Designing a minibinder for a bleomycin resistance protein

The starting design was a 64-residue minibinder, two helices joined by a loop, lying against the bleomycin resistance protein from Rhodobacterales. All structures and binding outcomes described here were computed by a predictive model, and none was measured.

Target sequence: MSAPDLSVLPVLRSPDLDGTQAFYETQLGFVPERVTPDYLILRRSGIELHFCPPDVRDGRATESSCYIRGGGIDALYDEFTARGVAGLRPFVHRPWGMFEFYLSDPWGVLLKFGRSDREGGAPQSLRG

Starting binder sequence: SEEEKEKQLKIFDKYLKSYYKNWKRNKELGIIDYQNETSKLSEEEMKEYLKEIKEKYKEYLRSQ

Predicted starting complex, target first:
Amino acid sequence: MSAPDLSVLPVLRSPDLDGTQAFYETQLGFVPERVTPDYLILRRSGIELHFCPPDVRDGRATESSCYIRGGGIDALYDEFTARGVAGLRPFVHRPWGMFEFYLSDPWGVLLKFGRSDREGGAPQSLRG
Amino acid sequence: SEEEKEKQLKIFDKYLKSYYKNWKRNKELGIIDYQNETSKLSEEEMKEYLKEIKEKYKEYLRSQ
């Protein structure tokens, strides 16, 4: 162990942290931690997302996204499908060698989920 | 449990209220959310959409 461990965590924007907390908890199975009225942490299965209000000085709608990678995304897709999650898009096979699906939350966050097609066969939803 | 399912439905209703409020604000301001396909819906269509996702969530809870 020659170097300190570093990691990167997304900080995403929401104009309504109470609504965001409710969505991620009931629809996506995240466990919430409300640090302050303006800072929300959501955790699930090694995924950790941070949320804060948009930068109101710009006056623009804030769009946020992040990319979640790993072989575990197949199970997440199946669960989100079973839950009937609004904003879930179908798995697709990308020409650059990835299986991906997207999920749009109601407040402008796009969650992208991806894995290499070399990490396993097609997800169940893509098998004909 | 039935008690936990009722708690989850109350939380779910907070999500729906927030969704509708934000959607309506975006509509009034002419903001297009490219990540969310509801931007094209009329108010009547949006209310029906929210009813549909609530029914799906109720079905999920019954299966638990």

The binder's first helix supplied much of the interface. Its I11, F12 and Y15 covered a target helix bearing A22, F23, T26 and Q27, while its Y15, S18, Y19 and N22 met a target loop at P106 and W107. From the binder's loop, I31 reached target A61, and Q35 reached target R89, S104 and L110. The second helix rested I53, Y57 and Y60 against target A86, T26 and R83, respectively. Each new design was made from the best so far, called the parent.

The first design, Q35H with Y57Q, was predicted to diminish binding. H35 stayed against target L110 but lost the backbone hydrogen bonds to R89 and S104. Q57 hydrogen-bonded to target Q27, giving up the ring's packing against T26 and Q27. Either loss could have been responsible.

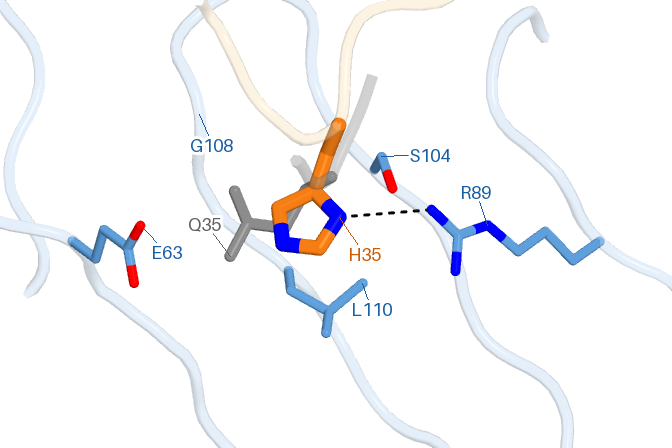
Q35H near target R89, S104 and L110, with the old side chain gray, the new one orange and target residues blue. Here and below, any dashes link polar atoms that lie close in one sampled model; only those that persist from model to model count as bonds in the text.

N22F, in the first helix, was predicted to stabilize the complex greatly. The asparagine had touched target W107 and hydrogen-bonded to the backbone of P106. Phenylalanine gave up that bond but reached target P15, R60 and A61 as well as W107, suggesting that filling the space between these loops was worth more than the polar contact. This design became the parent.

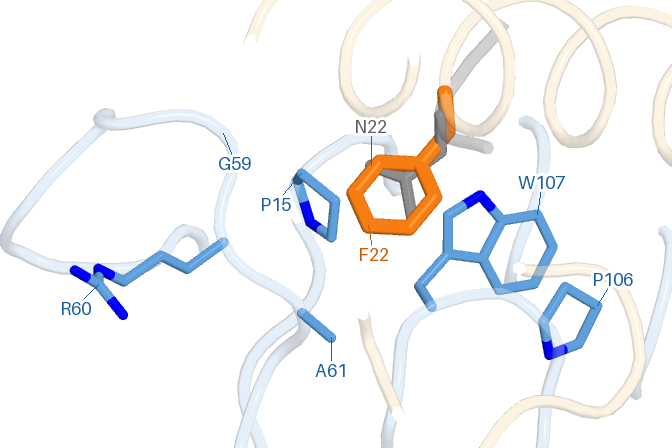
N22F among target P15, R60, A61 and W107.

Pairing Y19L with F22H was predicted to diminish binding sharply. L19 still met target P106, but the smaller, more polar H22 kept only W107 of phenylalanine's partners, a likely source of the loss. Binder Y15 and S18 also shed contacts, and a new salt bridge from binder K21 to target D16 did not compensate.

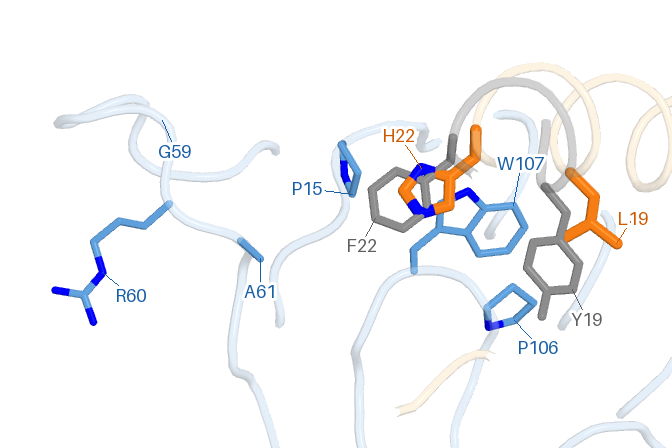
F22H and Y19L with target P15, R60, P106 and W107.

Y15W and Q35H together were predicted to destabilize the complex severely. W15 kept the tyrosine's partners and added target G19, while H35 gained contacts with target S104, G108 and L110. These gains did not explain the result, a reminder that touching more of the target need not mean fitting it better.

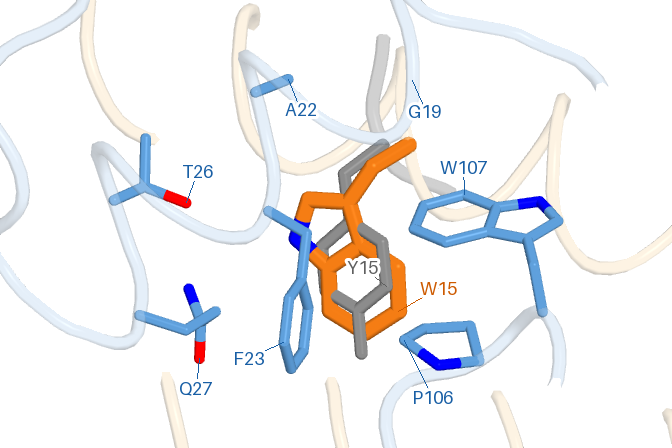
Y15W beside target G19, A22, F23, Q27 and P106.

The loop replacements I31E and D33L were predicted to diminish binding greatly. E31 kept the contact with target R60 and added a salt bridge to it. L33 also leaned on that arginine, whereas the aspartate had only grazed target A61 and G108. The cost of stripping water from a new charge may have offset the bridge, but the contacts gave no clear cause.

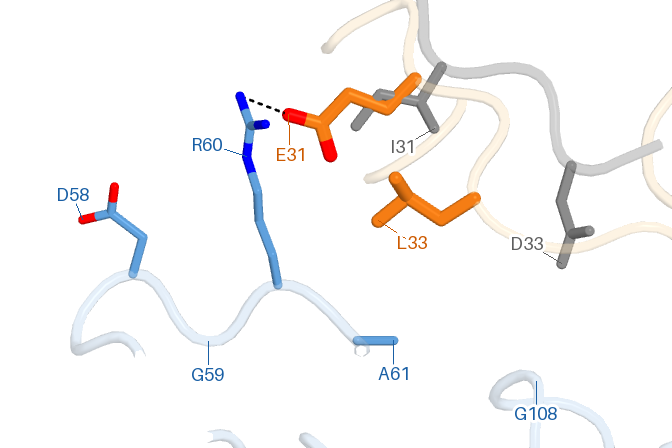
I31E and D33L near target R60, A61 and G108.

On its own, Y19R was predicted to destabilize the complex markedly. The tyrosine had rested on target P106, and with arginine the binder could no longer be placed reliably. A flexible, charged side chain was probably a poor partner for the nonpolar proline ring.

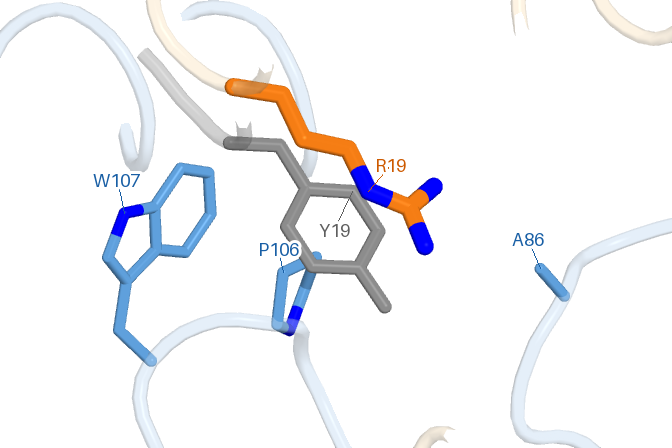
Y19R with target A86, P106 and W107.

A design combining I11V and Y60I was predicted to diminish binding steeply. In the parent, I11 covered target A22 and T26, and Y60 both lay against and hydrogen-bonded to target R83. With the two side chains shortened, no dependable binding arrangement emerged, so their separate effects remained unknown.

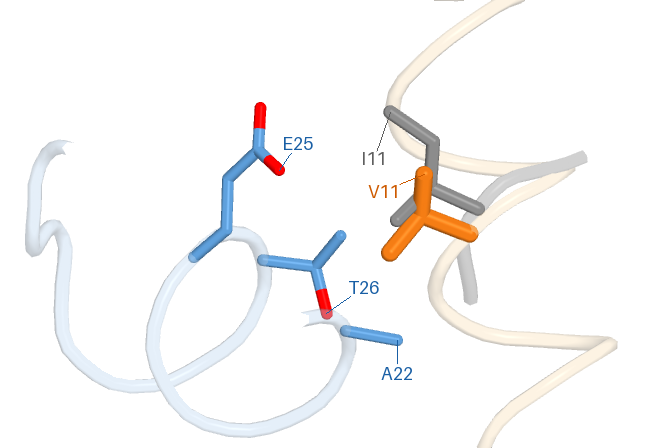
I11V, laid onto the parent's pose, near target A22, E25 and T26.

Y19F with Y57F was predicted to boost binding. Each replacement removed a hydroxyl and kept the ring's contact, F19 with target P106 and F57 with target T26. These spots may have preferred a less polar ring, though neither replacement was tested alone. Both were carried forward.

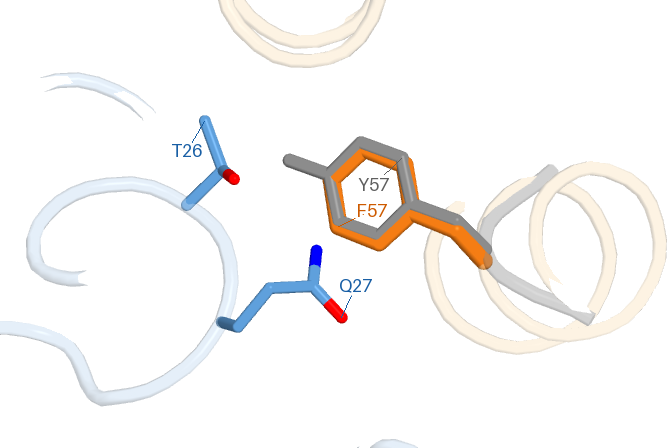
Y57F beside target T26 and Q27.

On this new parent, I11Y and Y15S were predicted to destabilize the complex strongly. Y11 added hydrogen bonds to target Q21 and E25. The small S15 touched target G19, A22 and F23 but no longer reached Q27 or P106. Losing a ring that spanned the target's helix and loop plausibly outweighed the new bonds.

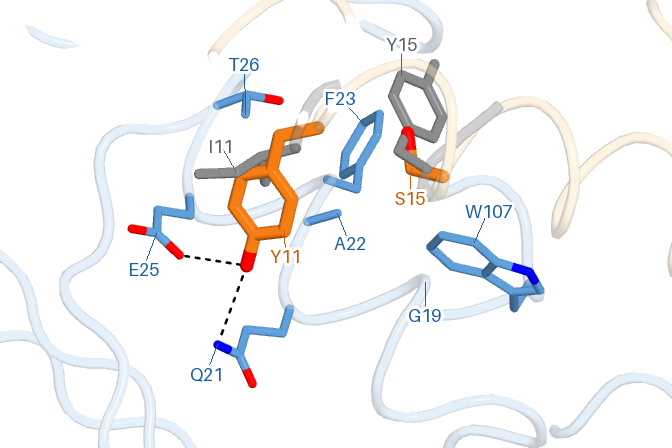
Y15S and I11Y with target Q21, A22, F23 and E25.

Y15W, now joined by L29Y, was predicted to diminish binding heavily. W15 again added target G19, while position 29, late in the first helix, lost its faint touch on target D58. Two poor designs now shared W15, hinting that tryptophan was too bulky here, although both had a second replacement.

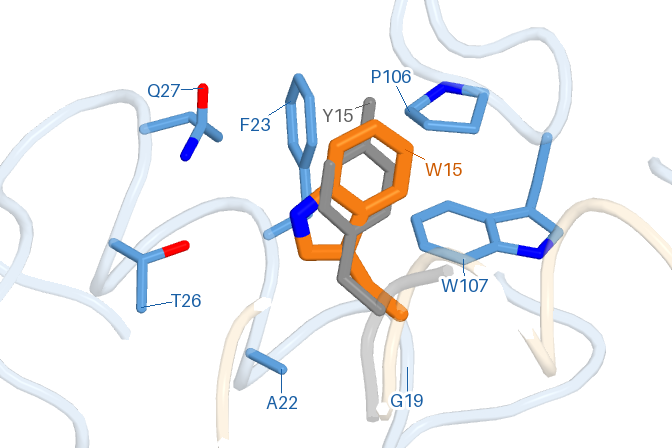
Y15W among target G19, A22, F23, Q27 and P106.

F19M with Y49F left predicted binding about the same. Methionine took over the ring's contact with target P106, and F49, in the second helix, settled against target A86, which the tyrosine had only brushed. The effects could have been small or could have cancelled, and the parent was kept.

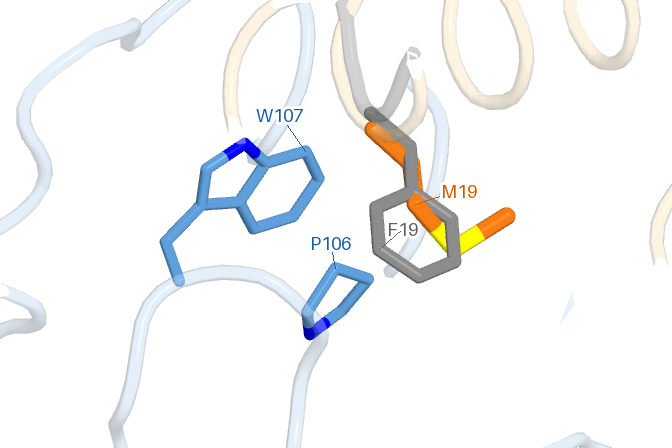
F19M next to target P106 and W107.

The single loop replacement N36D was predicted to destabilize the complex drastically. The asparagine had made only glancing contact with target P106, yet aspartate left the binder without a trustworthy placement. So slight a contact did not explain this; the new charge may have disturbed the loop.

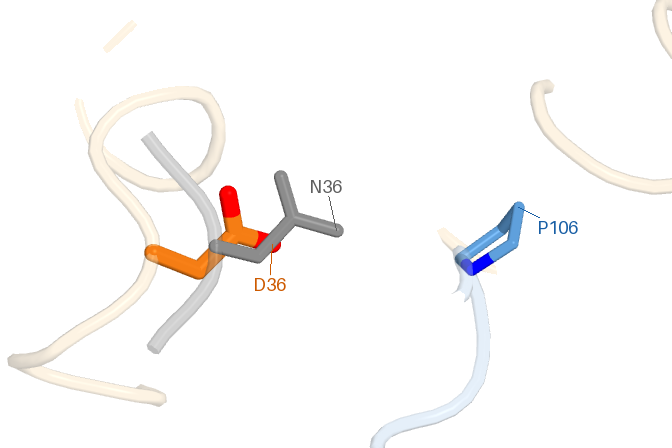
N36D, laid onto the parent's pose, near target P106.

Y49F paired with K58I was predicted to stabilize the complex. F49 again closed onto target A86, a suitably nonpolar partner, while binder position 58 had no lasting target contact before or after. Isoleucine might have acted within the second helix, but the credit could not be divided. This design became the parent.

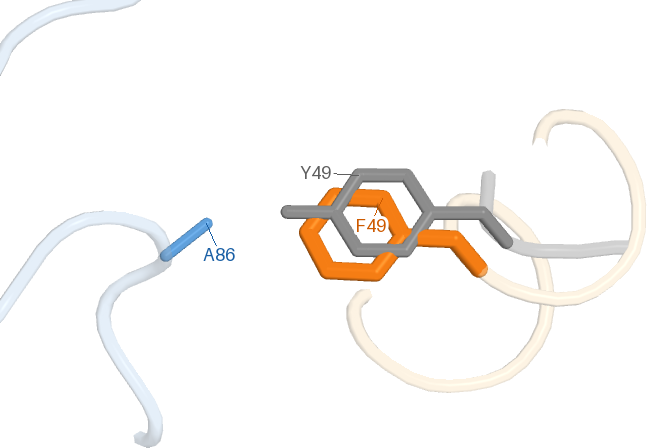
Y49F beside target A86.

F22G was predicted to diminish binding profoundly. Glycine kept none of the ring's contacts with target P15, R60, A61, P106 and W107. Binder Y15 also let go of target P106, and binder S18 lost its hydrogen bond to target W107, suggesting that F22 helped seat its neighbours too.

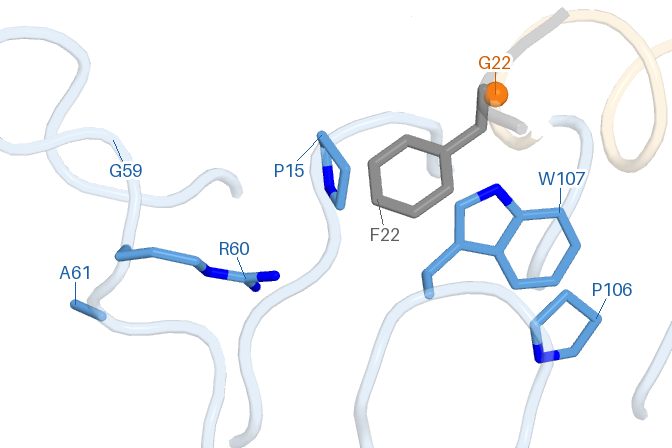
F22G among target P15, R60, A61, P106 and W107.

Together, I11R and E37P were predicted to destabilize the complex. R11 formed a salt bridge with target E25 and kept T26 but left A22, and binder K56 came away from target G84. Loop position 37 had no consistent target contact in either form. The lost packing or a loop stiffened by proline could have been the cause.

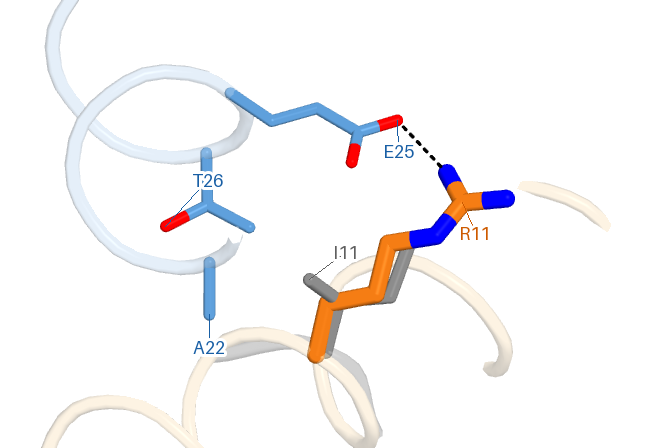
I11R near target A22, E25 and T26.

Predicted binding hardly moved with K7R and Q35Y. In the first helix, R7 made a salt bridge to target E25 that lysine had not. Y35 lost the contact with target L110, and its backbone hydrogen bond shifted from target S104 to R89. Neither replacement was kept.

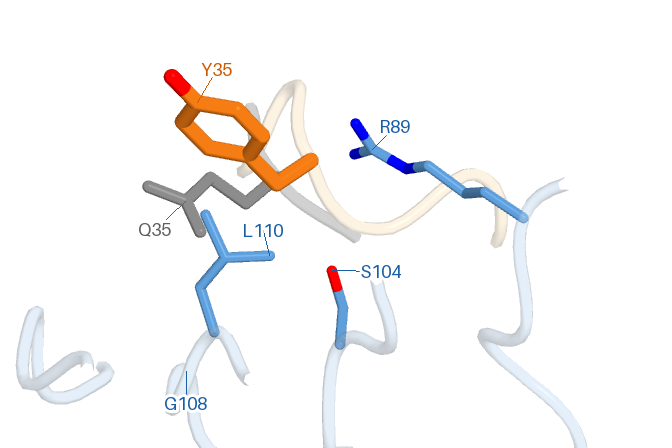
Q35Y with target R89, S104 and L110.

Y34P was predicted to leave the complex about as stable as before. Neither residue engaged the target persistently, and the binder's loop apparently tolerated proline here. The parent stayed.

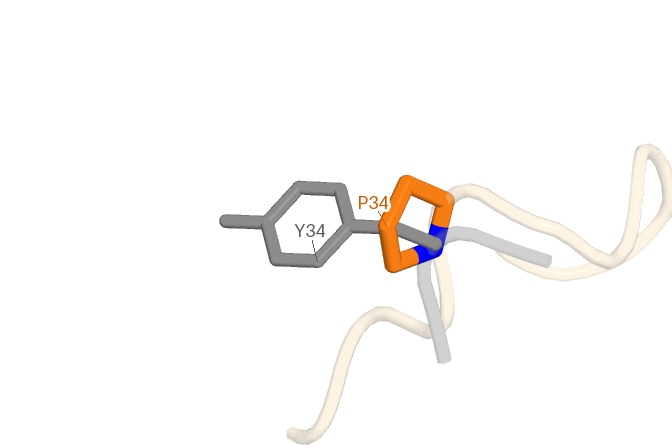
Y34P, with no target residue close enough to be drawn.

K7R with F12H was predicted neither to boost nor to diminish binding appreciably. R7 again paired with target E25, and H12 traded packing against target Q27 for a hydrogen bond to it and contact with T26. Contacts lost at binder Y15, S18 and Q35 may have balanced these gains, and the design was set aside.

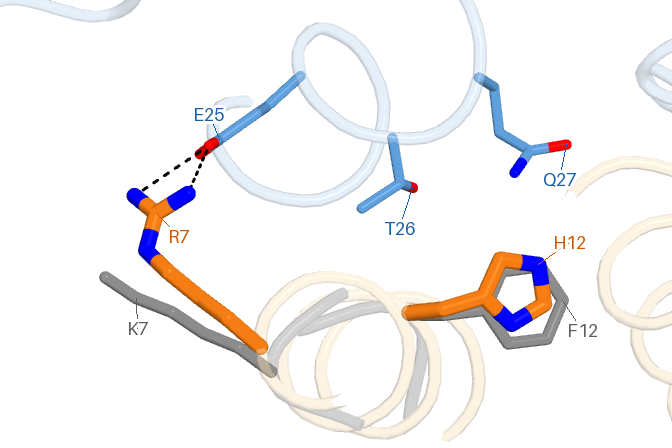
F12H and K7R beside target E25, T26 and Q27.

K7R alone left predicted binding essentially unchanged and was not adopted. Its salt bridge to target E25 formed once more, perhaps too exposed to water to add much. This implied that its earlier companions, Q35Y and F12H, had also been roughly neutral.

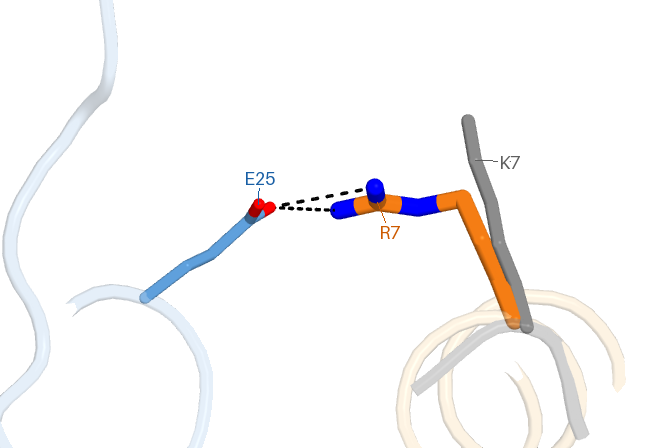
K7R next to target E25.

The best design overall carried Y19F, N22F, Y49F, Y57F and K58I. It was predicted to boost binding greatly over the start, with a confidently modelled interface.

Final binder sequence: SEEEKEKQLKIFDKYLKSFYKFWKRNKELGIIDYQNETSKLSEEEMKEFLKEIKEKFIEYLRSQ

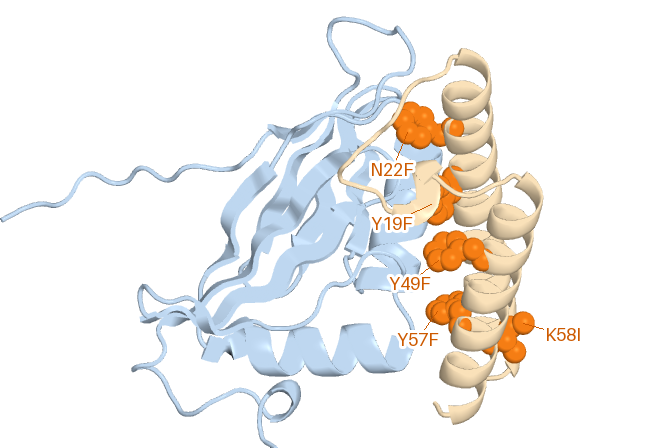
The final complex, with the target pale blue, the binder pale orange and side chains that differ from the start as orange spheres.

Above all, the predictions favored phenylalanine at binder position 22, between target P15, R60, A61, P106 and W107. Along the target helix from A22 to Q27, they favored keeping binder I11 and Y15, though the evidence came from paired replacements. Also in pairs, they favored nonpolar rings at binder positions 19, 49 and 57, facing target P106, A86 and T26. The best design retained hydrogen bonds from S18 to target D16 and W107, and Y60 against target R83.

The predictions argued against charge at binder positions 19 and 36, a smaller side chain at 22 and, less certainly, a larger or much smaller one at 15. No design that added a salt bridge improved on its parent, so the best prospects for predicted binding lay in well-sized, mostly nonpolar side chains.